User: The target is a PIN domain-containing protein from Cyanophyceae.

Target sequence: MNQVIILDTGPLGLVTNPKLSPESIECARWLQNHINSGSRVIIPEIADYEVRRELLRANKIKGIARLDDLAKFLEYLPITTTAMQKAA

Starting nanobody (VHH): QVQLQESGGGLVQAGGSLRLSCAASGSIDSDDSMGWYRQAPGKEREFVAAIIFNGLMRYRDSVKGRFTISRDNAKNTVYLQMNSLKPEDTAVYYCAADESGDGLEYDYWGQGTQVTVSS

In silico complex, binder last:
Amino acid sequence: MNQVIILDTGPLGLVTNPKLSPESIECARWLQNHINSGSRVIIPEIADYEVRRELLRANKIKGIARLDDLAKFLEYLPITTTAMQKAA
Amino acid sequence: QVQLQESGGGLVQAGGSLRLSCAASGSIDSDDSMGWYRQAPGKEREFVAAIIFNGLMRYRDSVKGRFTISRDNAKNTVYLQMNSLKPEDTAVYYCAADESGDGLEYDYWGQGTQVTVSS
């Protein structure tokens, strides 16, 4: 029982990138460490949408598949009208 | 088409170990999600472990530290090493795979392998 971690577009984009840059590798390691420690790691639907839109524009088929897998693998926070109204 | 074949189940005493294997045939990518689920008689099927791209892994809390999932990409095979087995681990263990990652639940399921842990 540790932290609640929100994967915004930056970390989400890095961890799903098939290109094994040092930054992407470090982000995946960071994510695994939080999963191992029992933190709640959450993907907001808005972050998914923004990353997905860029991947679609750039025709990054493998990145989209990874994003789908990660969204199943982690906790996902959908956008709802009630949630948006309460936040306002 | 993907076919999954589990093996390695059996009868073992509490505290013992077993290693399950799941060989995948067909077009499973090394980035595809694979995992293990189990079902005891009269109970709902429950998540045990999963491995996805970049080797990211997740476990059911009750098996953390005792079970280890791994994948051999050259053989298209996923393994579940089960140590310190308890009677409550008794179940049929199923391998599952998601070929496309298109937002559906796991697309393919194996036939299952029985694990029985005696006290």

Model: Every structure described here, and every gain, loss or lack of change, is computed rather than measured.

User: Numbering sequentially along each chain, what does N54→W in the binder's CDR2 do?

Model: It leaves predicted binding about the same. N54 only grazes target V15, L20, A28 and R66. The tryptophan hydrogen-bonds to the backbone of V15 and lies against L20, S24, I25 and A28, while binder F53 loses contact with target T16. The extra packing brings no clear gain, so the starting design remains the template.

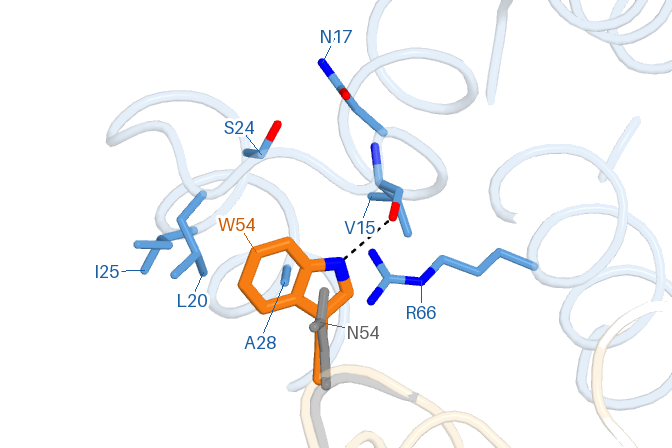
N54→W, with the old side chain in gray, the new one in orange, and target residues including V15, L20, S24, I25 and A28 in blue. In every panel, a dashed line is a polar contact in that particular model; the description keeps to bonds found in a majority of the models.

User: What about S33→K + G55→H?

Model: The calculation disfavors this mutant. In the template, S33 of CDR1 brushes target D69, and G55 of CDR2 brushes target Q32. The mutant has no reliably modelled pose. Larger side chains may crowd these spots, but neither swap can be blamed individually.

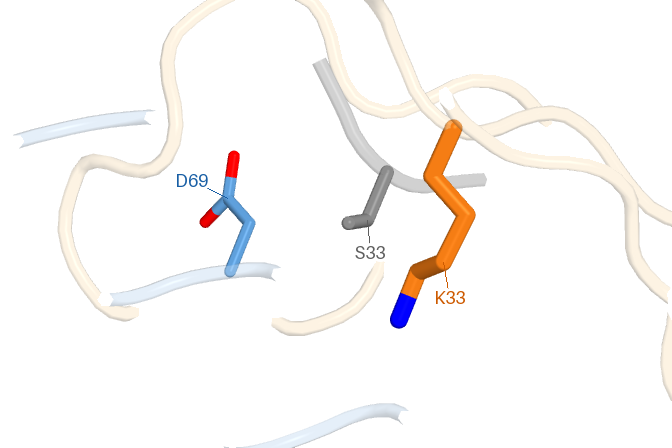
The S33→K swap beside target D69.

User: And F53→S?

Model: It is predicted to diminish binding. The ring of F53 in CDR2 rests against target T16, R66, D69 and L70. The mutant cannot be placed with confidence, but a small polar serine probably cannot replace a ring that covers both a leucine and the carbon portions of nearby polar side chains.

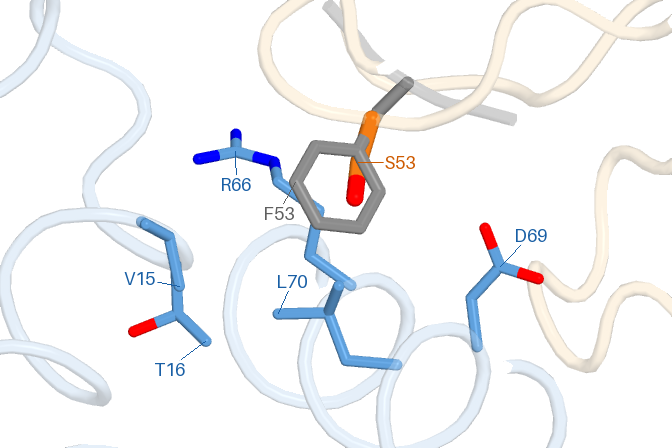
F53→S among target V15, T16, R66, D69 and L70.

User: How does S33→P fare?

Model: This swap is favored by the calculation and enters the template. Where serine only skims target D69, proline packs against it. Binder R58 also gains contact with target I35, and binder S100 forms a hydrogen bond to D69. Proline restricts the backbone, so it may steady CDR1 in a shape that suits this surface.

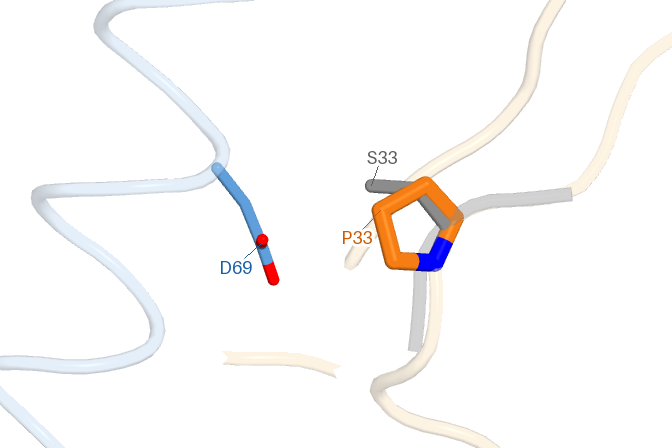
S33→P next to target D69.

User: What happens with I52→L?

Model: Predicted binding diminishes, so I52 stays. Either side chain at this CDR2 position touches target L70 and F73. With leucine, however, binder F53 loses its packing against target D69, and binder L56 loses target F73. Moving the side chain's branch point seems to disturb the fit of its neighbours.

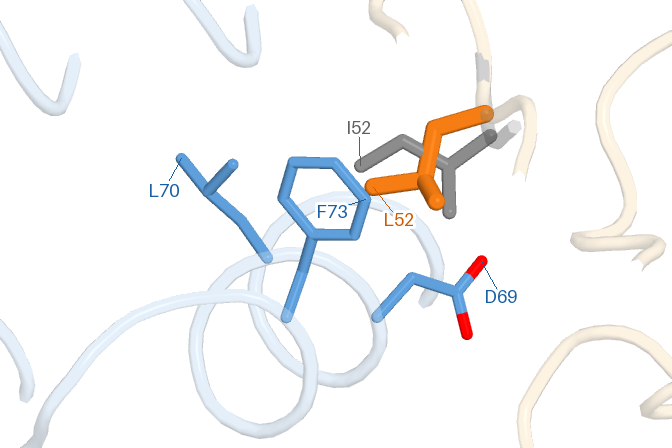
I52→L with target D69, L70 and F73.

User: What does N54→L + M57→T do?

Model: The pair is predicted to boost binding, and both swaps are carried forward. In the current template, N54 hydrogen-bonds to the backbone of target V15; leucine trades that bond for nonpolar contact with target A28. T57 keeps the backbone hydrogen bond that M57 makes to target Q32 and adds one through its hydroxyl. Binder F53 also shifts from target T16 to V15. Either swap, or both, could account for the gain.

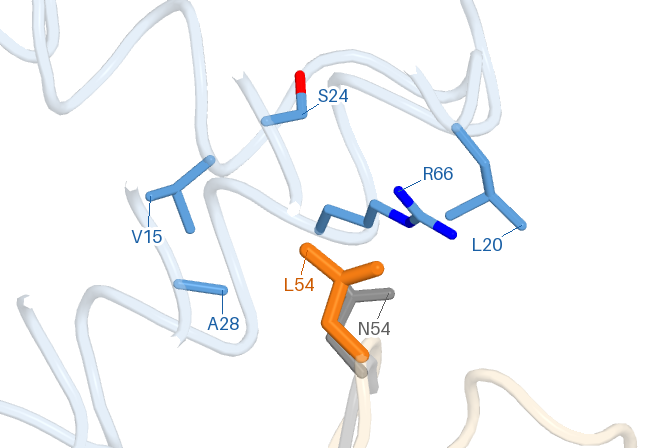
N54→L near target V15, L20, S24, A28 and R66.

User: What about D102→R in CDR3?

Model: The calculation strongly favors it, and this mutant becomes the template. D102 has no consistent target contact, whereas R102 hydrogen-bonds to target D69 through its backbone, as binder G101 and G103 now do too. Binder L54 gains contact with target V15. Binder P33 and F53 stop packing against D69, and binder D98 no longer sits close to that like charge.

The new bonds come from the main chain, with no salt bridge from the arginine. A plausible reading is that a less negative loop can settle around the carboxylate of D69.

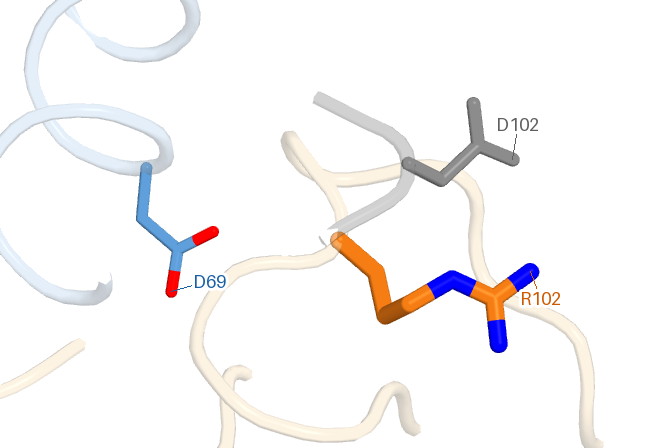
D102→R beside target D69.

User: And L56→T + T57→L?

Model: This mutant is strongly disfavored by the calculation. Binder L56 normally nestles against target L31, Q32 and F73, while T57 hydrogen-bonds to Q32. No dependable pose emerges after the exchange. It probably puts a short polar group where a hydrophobic one fits and removes a useful hydroxyl next door, though the two effects cannot be separated.

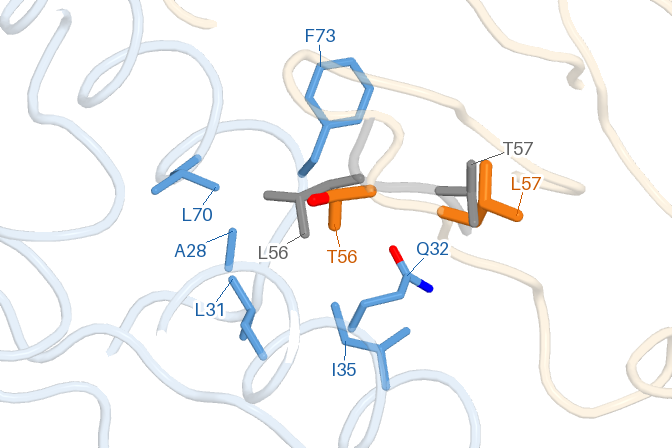
L56→T + T57→L with target residues including L31, Q32, I35 and F73.

User: How does G55→A compare?

Model: It is essentially neutral in the prediction. Glycine and alanine both make only glancing contact with target Q32. A methyl group appears to be tolerated without adding anything, and the template keeps G55.

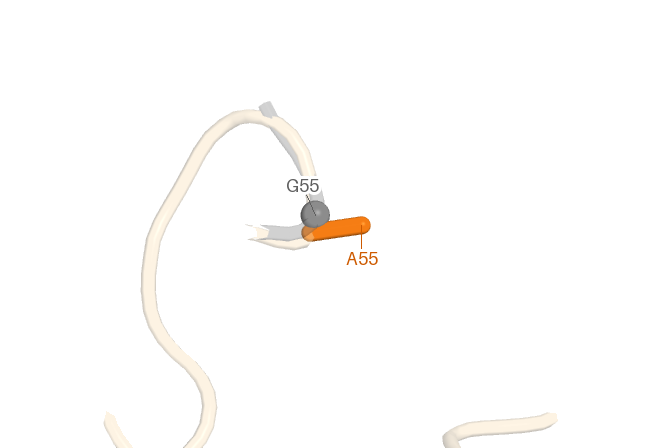
G55→A, with no target residue near enough to be drawn.

User: What is the effect of P33→H?

Model: It is predicted to diminish binding sharply. Histidine, like proline in this template, scarcely reaches target D69, and the differences lie elsewhere. Binder G101 loses its backbone bond to D69, and packing is lost between binder D31 and target R66 and between binder L54 and target V15. Binder F53 regains D69, while binder D98 gains a salt bridge to target K72 but again approaches the negative D69. Losing proline's rigidity or adding bulk may unsettle the neighbouring loops.

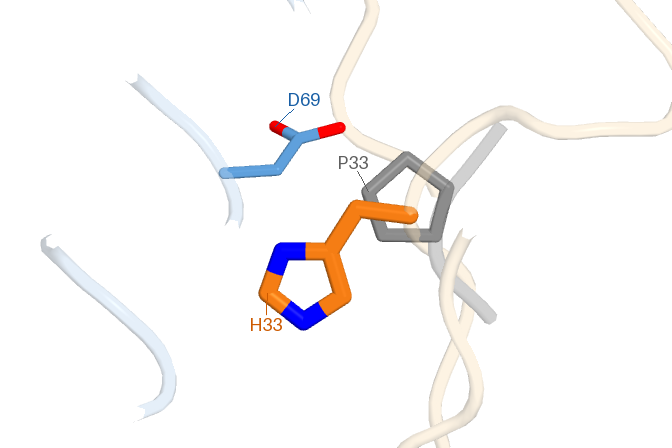
P33→H next to target D69.

User: What about D31→F + G101→A?

Model: The calculation heavily disfavors the pair. D31 in CDR1 lies against target K62 and R66 and forms a salt bridge with R66, whereas the uncharged phenylalanine finds no lasting contact. A101 touches target A65, but the backbone bonds from binder positions 101 to 103 to target D69 disappear. Binder L104 also trades packing against D69 for a backbone bond to target K72. Both sites lose polar interactions, so the cost cannot be assigned to one swap.

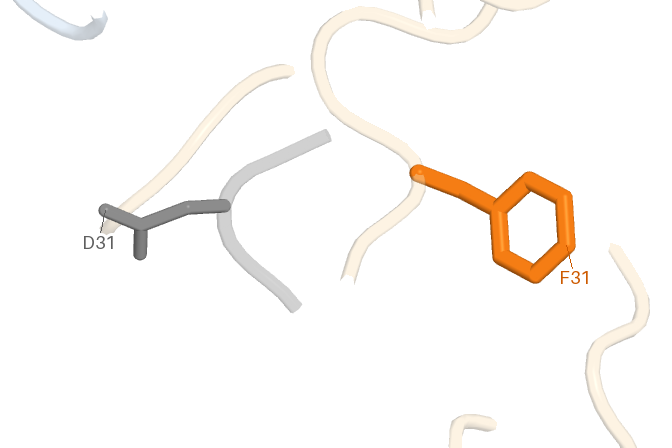
D31→F, with the old binder laid onto the new pose and no target residue close enough to draw.

User: And S100→D + G101→S?

Model: Binding is predicted to diminish. Binder S100 lightly touches target A65 and D69, and D100 only grazes K72. S101 is well connected: it packs against target A65 and D68 and hydrogen-bonds to D69, K72 and the backbone of A65. Yet binder R102 and G103 lose their backbone bonds to D69, and binder D98 again sits near that like charge, though it also pairs with K72. The new contacts apparently do not make up for the lost loop arrangement.

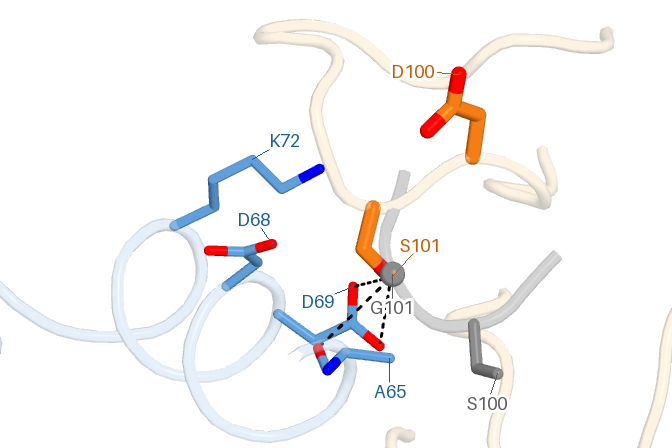
S100→D + G101→S with target A65, D68, D69 and K72.

User: What does G103→D do?

Model: It greatly diminishes predicted binding. G103 bonds to target D69 through its backbone, whereas D103 merely skims target K72. Binder R102 loses its bond to D69 and binder L104 its packing there, although binder P33 and F53 regain contact with that residue. Aspartate may be unsuitable both because it adds negative charge near target D68 and D69 and because it allows fewer backbone shapes than glycine.

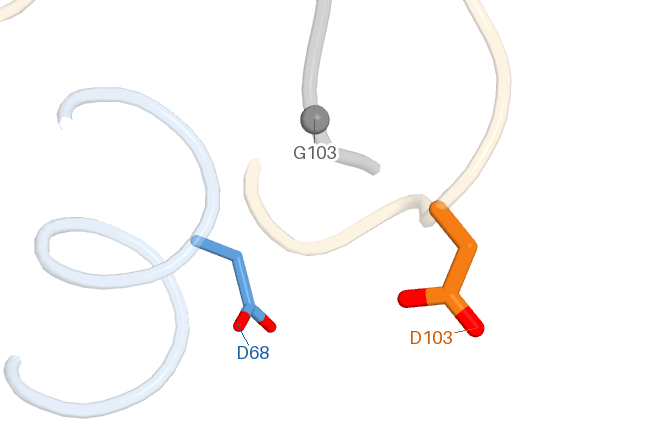
G103→D near target D68, with the old binder laid onto the new pose.

User: How about G101→N?

Model: This swap is strongly disfavored by the calculation. Asparagine gives up glycine's backbone bond to target D69 for marginal contact with D68 and K72. Binder R102 also loses its bond to D69. The effect reaches CDR2, where L54 leaves target V15 and T57 loses its side-chain bond to target Q32, which suggests a wider shift in the fit.

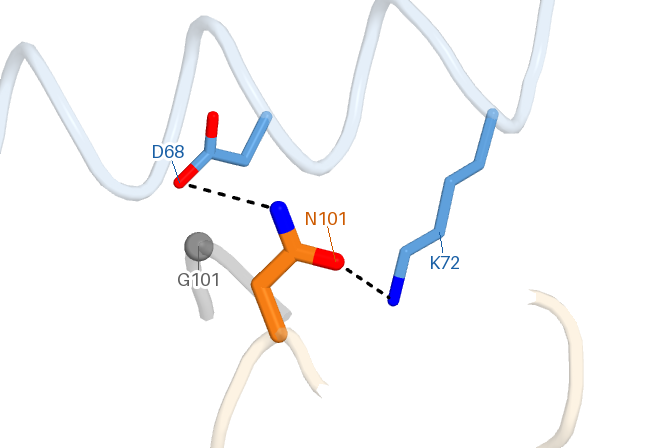
G101→N near target D68 and K72, with the old binder laid onto the new pose.

User: What does G101→S do by itself?

Model: The calculation disfavors it. Without D100 beside it, serine holds no stable target contact, and the backbone bonds from binder positions 101 to 103 to target D69 are gone. Binder I52 gains packing against target L70, and binder P33 and F53 against D69, apparently without compensating. Even a small side chain at 101 seems enough to disrupt the loop.

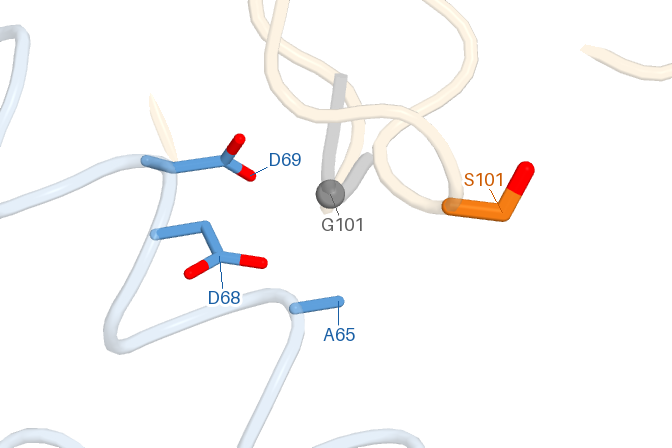
G101→S with target A65, D68 and D69.

User: And G101→F?

Model: Predicted binding diminishes steeply. Despite its size, phenylalanine only brushes target K62 and A65. The backbone bonds from positions 101 to 103 to target D69 are again lost, as is the contact of binder L54 with target V15. Every replacement tried at 101 costs R102 its bond to D69, suggesting that this turn depends on glycine's small size or backbone freedom.

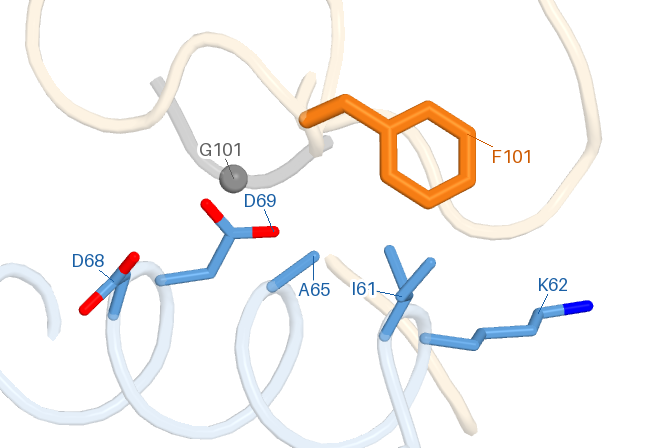
G101→F among target I61, K62, A65, D68 and D69.

User: Which design comes out best overall?

Model: The template carrying S33→P + N54→L + M57→T + D102→R. The calculation favors it over the start by a wide margin, and its interface is modelled with confidence.

Its sequence: QVQLQESGGGLVQAGGSLRLSCAASGSIDSDDPMGWYRQAPGKEREFVAAIIFLGLTRYRDSVKGRFTISRDNAKNTVYLQMNSLKPEDTAVYYCAADESGRGLEYDYWGQGTQVTVSS

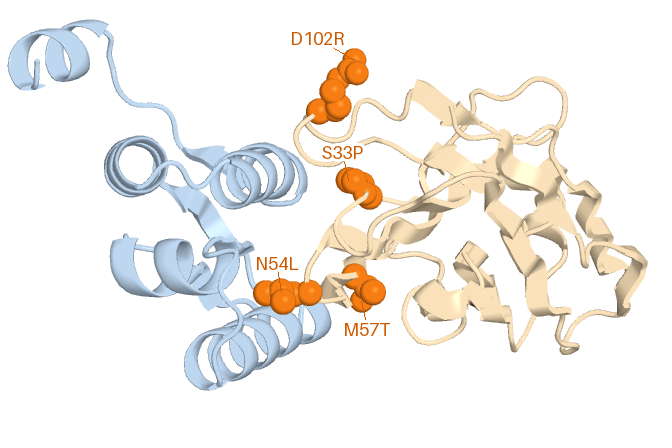
The whole final complex, with the target in pale blue, the binder in pale orange, and side chains that differ from the start as orange spheres.

User: What does this target want from a binder?

Model: The predictions favor a largely hydrophobic CDR2 against the target's helices: I52 on target F73, an aromatic F53 on R66 and L70, L54 on V15 and A28, and L56 on L31, Q32 and F73. Polar contacts flank this patch. Binder T57 hydrogen-bonds to target Q32, binder R58 lies against I35 and F73 and bonds to the F73 backbone, and the acidic binder D31 pairs with target R66.

Around target D69, they favor backbone hydrogen bonds from the CDR3 stretch G101, R102 and G103, with binder L104 resting on target D69, K72 and F73. Proline is the preferred residue among those tried at binder position 33.

The calculations argue against replacing G101, placing aspartate at 102 or 103, shrinking F53 to serine, changing I52 to leucine, or exchanging L56 and T57. Tryptophan at 54 and alanine at 55 bring no predicted benefit. Added side-chain contact appears to matter less here than preserving the CDR2 fit and the CDR3 backbone's hold on D69.